A phenylalanine sits on a helix of the target, a predicted HD superfamily hydrolase from Euryarchaeota, with aliphatic side chains and many charged ones nearby. The binder is a helical miniprotein of 79 residues that lays its second helix across this site. Every structure and outcome here comes from computation, with nothing measured in a lab.

Target sequence: MKVNPKFPWEREVIEFVRTEMSEVSPSHDFEHVKRVVGLCEFIRRKEGGDPEILRAAAWLHDIGRPAEERSGEDHAEVSAEIAEDLLPRVGFPSDKLGEVTHAIRAHRFSTGPEPQTLEAKILQDADNLDALGAMGIARCFCAVGERGTSLESGVEHFHEKLLRLPELMHTETARRLAEERRRRMVLFLEWLEKEWRMRS

Starting binder: MSDEDFEADRAELRALKQDFEAALERARRDTGSDESRRESRREVLRAFRRYRALLRLMIIRYGDSDIAAELRALERIMS

Predicted complex (target, then binder):
Amino acid sequence: MKVNPKFPWEREVIEFVRTEMSEVSPSHDFEHVKRVVGLCEFIRRKEGGDPEILRAAAWLHDIGRPAEERSGEDHAEVSAEIAEDLLPRVGFPSDKLGEVTHAIRAHRFSTGPEPQTLEAKILQDADNLDALGAMGIARCFCAVGERGTSLESGVEHFHEKLLRLPELMHTETARRLAEERRRRMVLFLEWLEKEWRMRS
Amino acid sequence: MSDEDFEADRAELRALKQDFEAALERARRDTGSDESRRESRREVLRAFRRYRALLRLMIIRYGDSDIAAELRALERIMS
């Protein structure tokens, strides 16, 4: 998928993110970021929100992942720090910067602050949507391989978190898409369990 | 992008390099509690990221080979 820049500052931000994330694990790479930008735009067209705030937050929401992999720092906090430094340098509107950094900090569903703006809600929804459906299945087991854990641990993650996400969406648009994606995951798990028990 | 833009970015880059080197020195001299040493490390990482971010942006803007070499040298220090 190709995501074209819409704002003057955006080309430099896209290239910055592409180069900074060239070495991260496949489950949280630049392709994930591009999908989240696309999902954010899809949701925004139906729900509203400021596209400039949302796109800046979406492009930068995972930029702290390399630091997290190296040092164990919270990638949402590092991403917000990087965004706060970078965006003024590329001409991003200073009066919108706080809403960008809030959305980045709030994007972590499990550990972040409660999203207070429509843009933060859309970003969290979009990020969670990329963990669902066929894409979510693929990403989950990529992460299992990256961590050196078991296939069983991947299945446990479906039940502990992923299958619960549709009811936790902030927007109606995201909830409907998440329910559709969840149905695909449930079907996959039914097939996997049969094969696991050698019954089909 | 003009020579004036490049030289302005170079001046800021020198300041960020100085900030990073100062943070490293403070961390080396920190003989305090575990909490104090963790904060000193966080300061180094913040300064490192600001310095690296401008280097990266300048590579994108100018394509300068000396800036690219400086970034590689910085990453070796922090590896």

Each trial mutates the current lead, the best design so far, and is compared with it.

How would Arg49 to Asp, Arg52 to His and Ala53 to Pro change the binder's engagement with the target? Arg49 forms salt bridges with target Glu73 and Glu81 and rests on target Val78 and Ile82. Arg52 pairs with target Glu20, and Ala53 lies against target Phe16. Predicted engagement weakens sharply, and no reliable pose emerges. Aspartate would face like charges, histidine is shorter and mostly neutral, and proline disrupts helices, so any of them could be responsible.

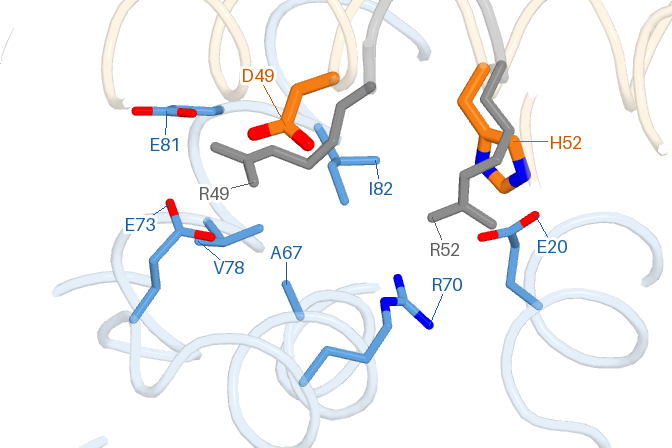
Arg49 to Asp and Arg52 to His, overlaid on the earlier pose near target Glu20, Glu73 and Glu81, with old side chains gray, new ones orange and target residues blue. These views use one predicted model apiece and draw its polar contacts as dashes; the discussion ignores those that don't recur across predictions.

Plainly put, does Arg72 to Ala help or harm binding? Arg72, on the binder's third helix, has no lasting contact with the target. The mutation is predicted to help, and it joins the current lead. Alanine makes no steady contact either, so the interface does not explain the gain.

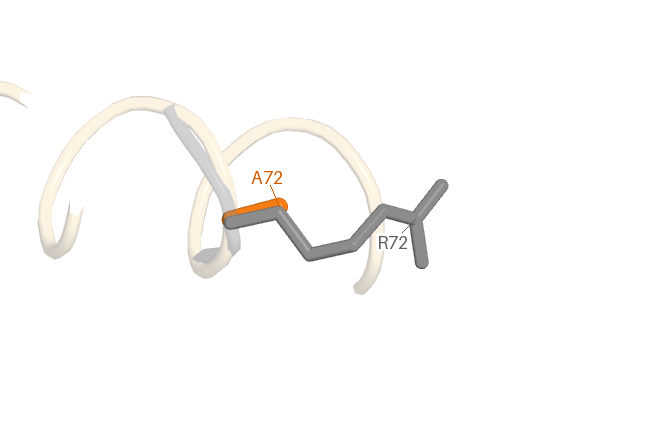
Arg72 to Ala, with no target residue near enough to draw.

Does combining Arg50 to Ile, Arg52 to Glu and Ala53 to Gln help or hurt? Arg50 grazes target Asp85, Arg52 pairs with target Glu20, and Ala53 meets target Phe16. It hurts badly in the prediction, leaving no dependable placement. Glutamate probably repels Glu20, and glutamine may be too long for its spot, though neither is tested alone.

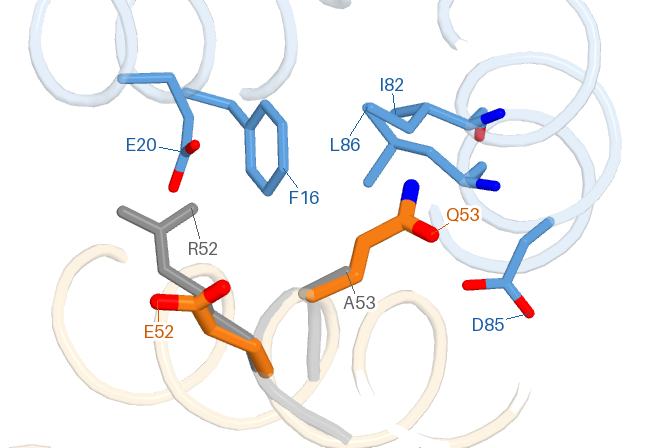
Arg52 to Glu and Ala53 to Gln, overlaid on the earlier pose near target Phe16 and Glu20.

Do Arg52 to Ile, Arg56 to Val and Arg61 to Ile undermine what the current lead does well? Arg52 and Arg56 both pair with target Glu20, and Arg56 also covers target Phe16 and Thr19. Arg61 forms a salt bridge with target Glu12 and hydrogen-bonds to the backbone of target Arg89. Yes, predicted binding suffers severely, and the pose becomes uncertain. These short hydrophobic side chains cannot supply any of those polar links, which likely matters on so acidic a surface.

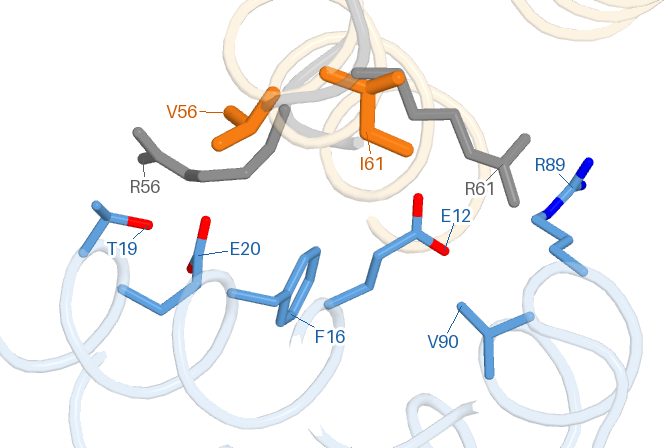
Arg56 to Val and Arg61 to Ile, overlaid on the earlier pose near target Glu12, Phe16 and Glu20.

Would ordering Ala53 to Thr with Glu75 to Asp give a better binder? Ala53 touches target Phe16, while Glu75, on the third helix, has no steady partner. Yes, a better binder is predicted, and both mutations carry forward. Thr53 keeps Phe16 and reaches target Leu86, which binder Leu57 now also contacts. Asp75 just brushes target Arg70. A slightly larger side chain at 53 may fill the hydrophobic patch more snugly, but the credit belongs to the pair.

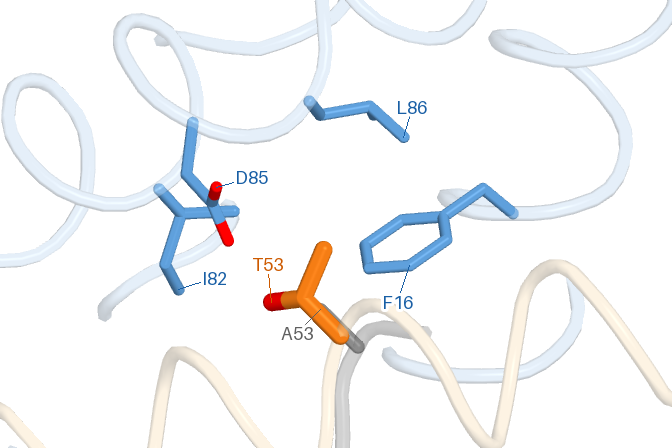
Ala53 to Thr beside target Phe16, Ile82, Asp85 and Leu86.

How would Met1 to Tyr, Ala27 to Glu and Glu39 to Arg alter engagement? These residues sit at the binder's N-terminus, on its first helix and on its second, and none holds a contact with the target. Modelled engagement strengthens, and all three enter the current lead. Tyr1 lies against target Glu12 and hydrogen-bonds to it, while Glu27 and Arg39 find no steady partner. The tyrosine offers the most visible explanation, although indirect effects of the others remain possible.

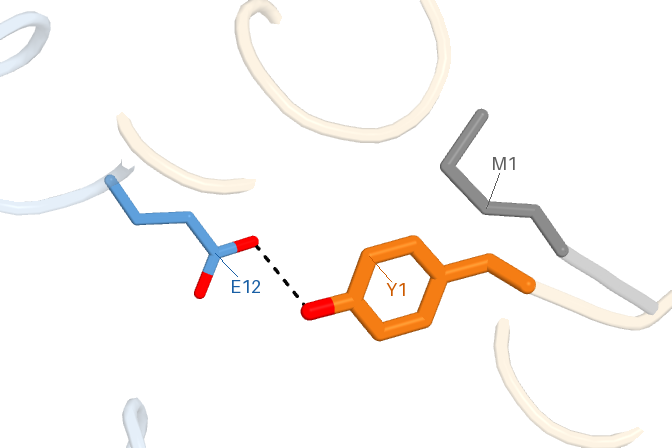
Met1 to Tyr beside target Glu12.

Is binding helped or harmed by Leu16 to Lys with Arg61 to Tyr? Leu16, on the binder's first helix, skims target Arg89, and Arg61 links target Glu12 with the Arg89 backbone. Predicted binding is harmed greatly. Lys16 brings positive charge close to Arg89. Tyr61 still touches and hydrogen-bonds to Glu12, but the salt bridge and backbone bond are gone. Binder Leu57 gains target Phe16, yet it and Tyr1 stop packing on target Glu12, and binder Leu54 leaves Arg89. Repulsion and the lost arginine links may together unsettle this end of the interface.

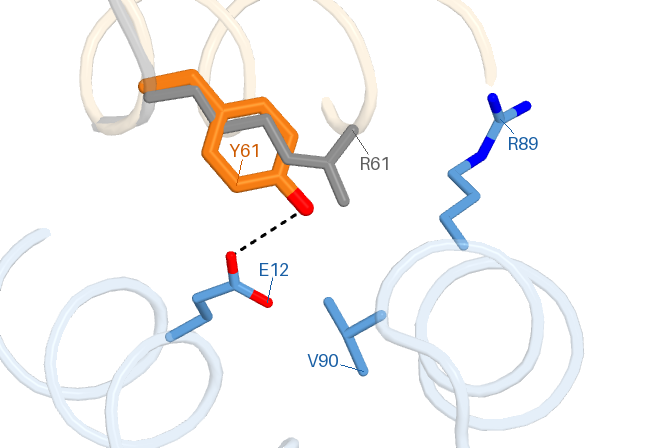
Arg61 to Tyr beside target Glu12, Arg89 and Val90.

Does Leu57 to Gln with Ile60 to Val help or hurt? Leu57 nestles among target Glu12, Leu86, Arg89 and Val90, and Ile60 leans on target Glu15 and Phe16. The pair is predicted to hurt heavily, with no convincing complex. Glutamine puts a polar amide into a greasy spot and valine shortens the reach toward Phe16, so poorer hydrophobic packing is a plausible cause.

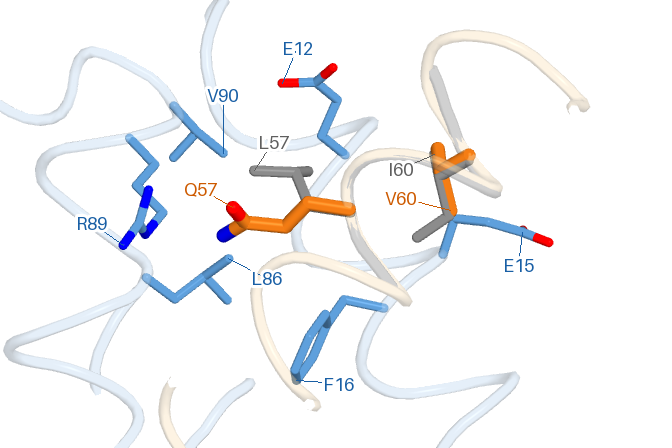
Leu57 to Gln and Ile60 to Val, overlaid on the earlier pose near target Phe16, Leu86 and Val90.

Would Arg49 to Lys, Ile60 to Val and Arg61 to Pro undercut the current lead? Arg49 spans target Glu73 and Glu81, Ile60 touches target Glu15 and Phe16, and Arg61 holds target Glu12 and the backbone of target Arg89. Yes, the predicted loss is large, and no pose can be trusted. Proline removes the polar links at 61 and may distort the helix. That could mask the milder mutations, so whether lysine or valine would serve is unresolved.

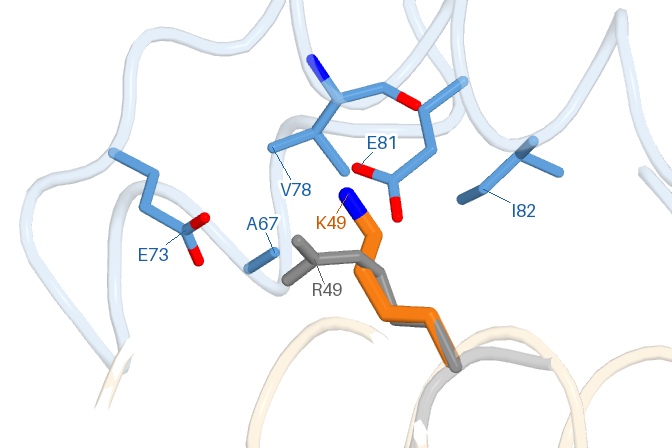
Arg49 to Lys, overlaid on the earlier pose near target Glu73, Val78, Glu81 and Ile82.

Would a binder carrying Glu12 to Arg, Leu54 to Lys and Arg61 to Lys be a better one to order? All three meet target Arg89: the binder's own Glu12 by a salt bridge, Leu54 by packing, and Arg61 through the backbone, while also pairing with target Glu12. No, a much worse binder is expected, without a settled pose. New positive charges at 12 and 54 probably repel Arg89, and lysine may not reproduce arginine's reach at 61.

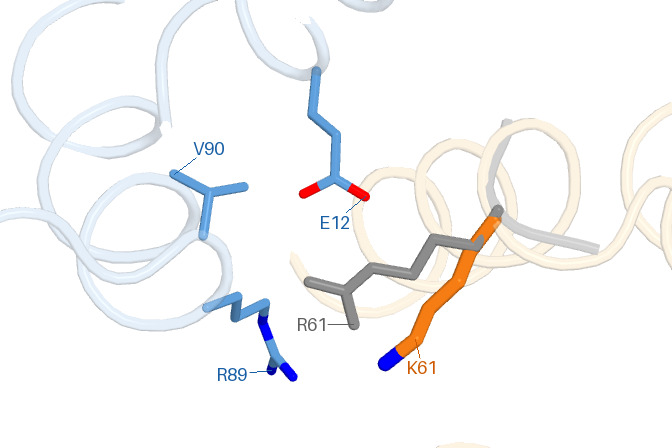
Arg61 to Lys, overlaid on the earlier pose near target Glu12, Arg89 and Val90.

What would Arg56 to Leu do to engagement? Arg56 lies across target Phe16, Thr19 and Glu20, forming a salt bridge with the last. Computed engagement is about unchanged, and the current lead keeps arginine. Leu56 gives up Glu20 but still covers Phe16 and Thr19. This salt bridge therefore seems dispensable, perhaps because leucine packs well and binder Arg52 remains available to Glu20.

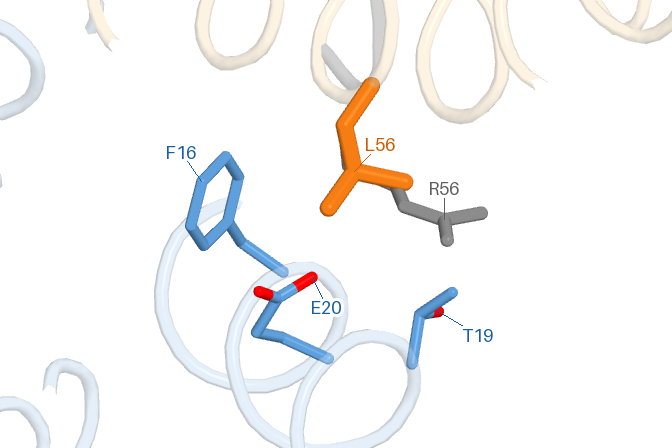
Arg56 to Leu beside target Phe16, Thr19 and Glu20.

In plain terms, do Leu45 to Asn and Arg50 to Lys help or harm? Leu45 has only a glancing contact with target Glu73, as does Arg50 with target Asp85. Neither, really, as far as the prediction goes, and the current lead stays. Asn45 settles against Glu73, Lys50 still grazes Asp85, and binder Arg46 comes to rest on target Glu81. These peripheral positions appear to tolerate such polar replacements.

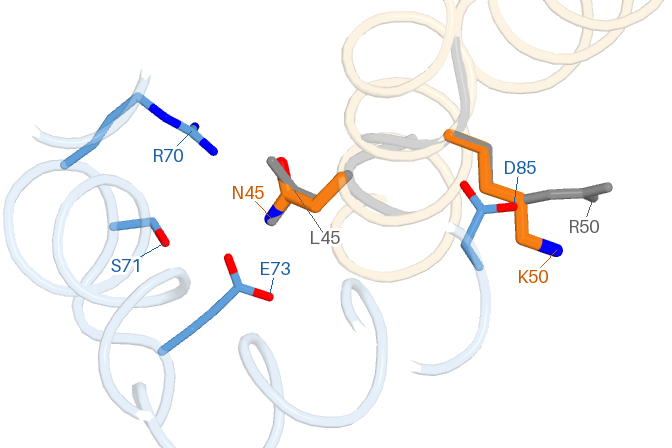
Leu45 to Asn and Arg50 to Lys near target Arg70, Glu73 and Asp85.

Does pairing Arg50 to Asn with Thr53 to Lys help or hurt? Arg50 only brushes target Asp85, whereas Thr53 sits against target Phe16 and Leu86. It hurts a great deal in the model, which finds no credible pose. A long, charged lysine in that hydrophobic patch is the likelier culprit, though the asparagine may contribute.

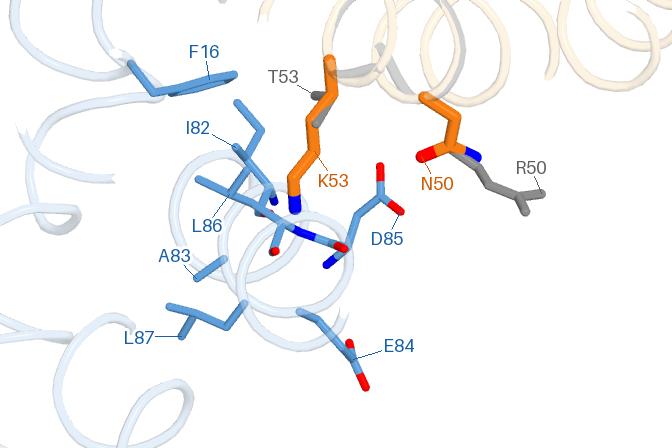
Thr53 to Lys and Arg50 to Asn, overlaid on the earlier pose near target Phe16, Asp85 and Leu86.

Do Leu45 to Asn, Thr53 to Trp and Arg56 to Tyr undermine the current lead's fit? Leu45 skims target Glu73, Thr53 touches target Phe16 and Leu86, and Arg56 covers target Phe16, Thr19 and Glu20. Yes, predicted binding falls a long way. Asn45 remains marginal, while Trp53 keeps both partners and adds target Asp85 and Arg89. Tyr56 stays on Phe16 and Thr19, hydrogen-bonding to the latter, but loses Glu20. Binder Arg61 no longer packs on target Glu12. Despite the added contacts, the bulky rings may keep the helix from seating well.

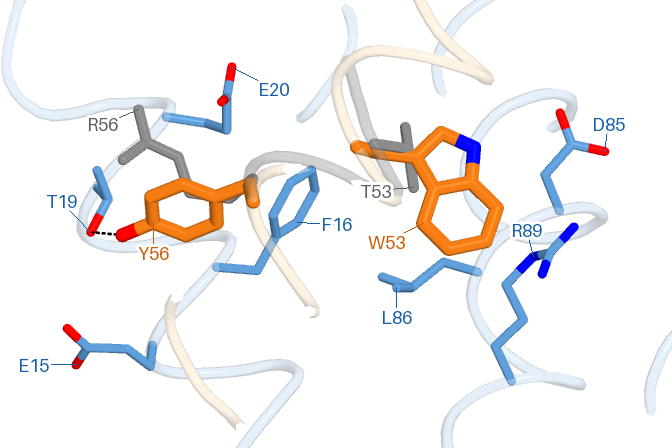
Arg56 to Tyr and Thr53 to Trp near target Phe16, Thr19, Asp85 and Leu86.

Would ordering Leu16 to Tyr yield a better binder? The binder's Leu16 makes only faint contact with target Arg89. No, a worse binder is predicted. Tyr16 hydrogen-bonds to Arg89 and binder Leu45 closes on target Glu73, but binder Leu57 loses target Glu12. The larger ring may shift the binder enough to outweigh its new bond.

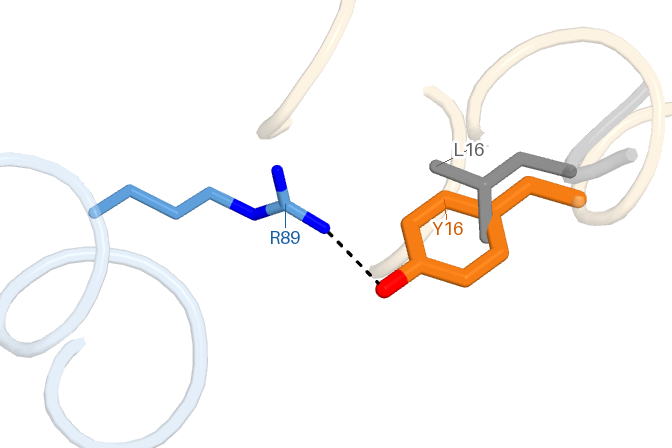
Leu16 to Tyr beside target Arg89.

The best design overall carries Met1 to Tyr, Ala27 to Glu, Glu39 to Arg, Ala53 to Thr, Arg72 to Ala and Glu75 to Asp. It is predicted to be far better than the start, with a confidently modelled interface.

Final binder: YSDEDFEADRAELRALKQDFEAALERERRDTGSDESRRRSRREVLRAFRRYRTLLRLMIIRYGDSDIAAELAALDRIMS

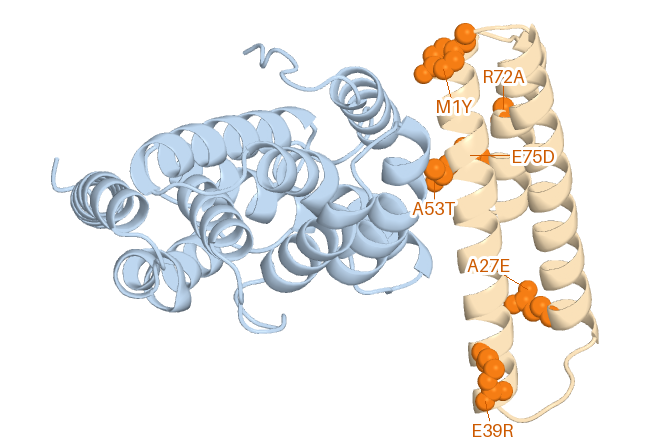
The final complex, with the target pale blue, the binder pale orange and side chains that differ from the start as orange spheres.

The predictions favor compact, uncharged side chains over target Phe16, Leu86 and Val90: threonine at binder position 53, leucine at 57 and isoleucine at 60. Position 56 accepts arginine or leucine. Around this center, they favor arginines at binder positions 49, 52 and 61, facing the target's glutamates, and a design with Tyr1 on target Glu12. Target Arg89 is well matched by binder Glu12 and Leu54.

They disfavor designs with proline in the binding helix, acids facing the target's glutamates, new positive charge beside target Arg89, long or bulky residues at binder position 53, or tyrosine at binder position 16. Most of these preferences rest on combined mutations, so the verdict on any one position is provisional.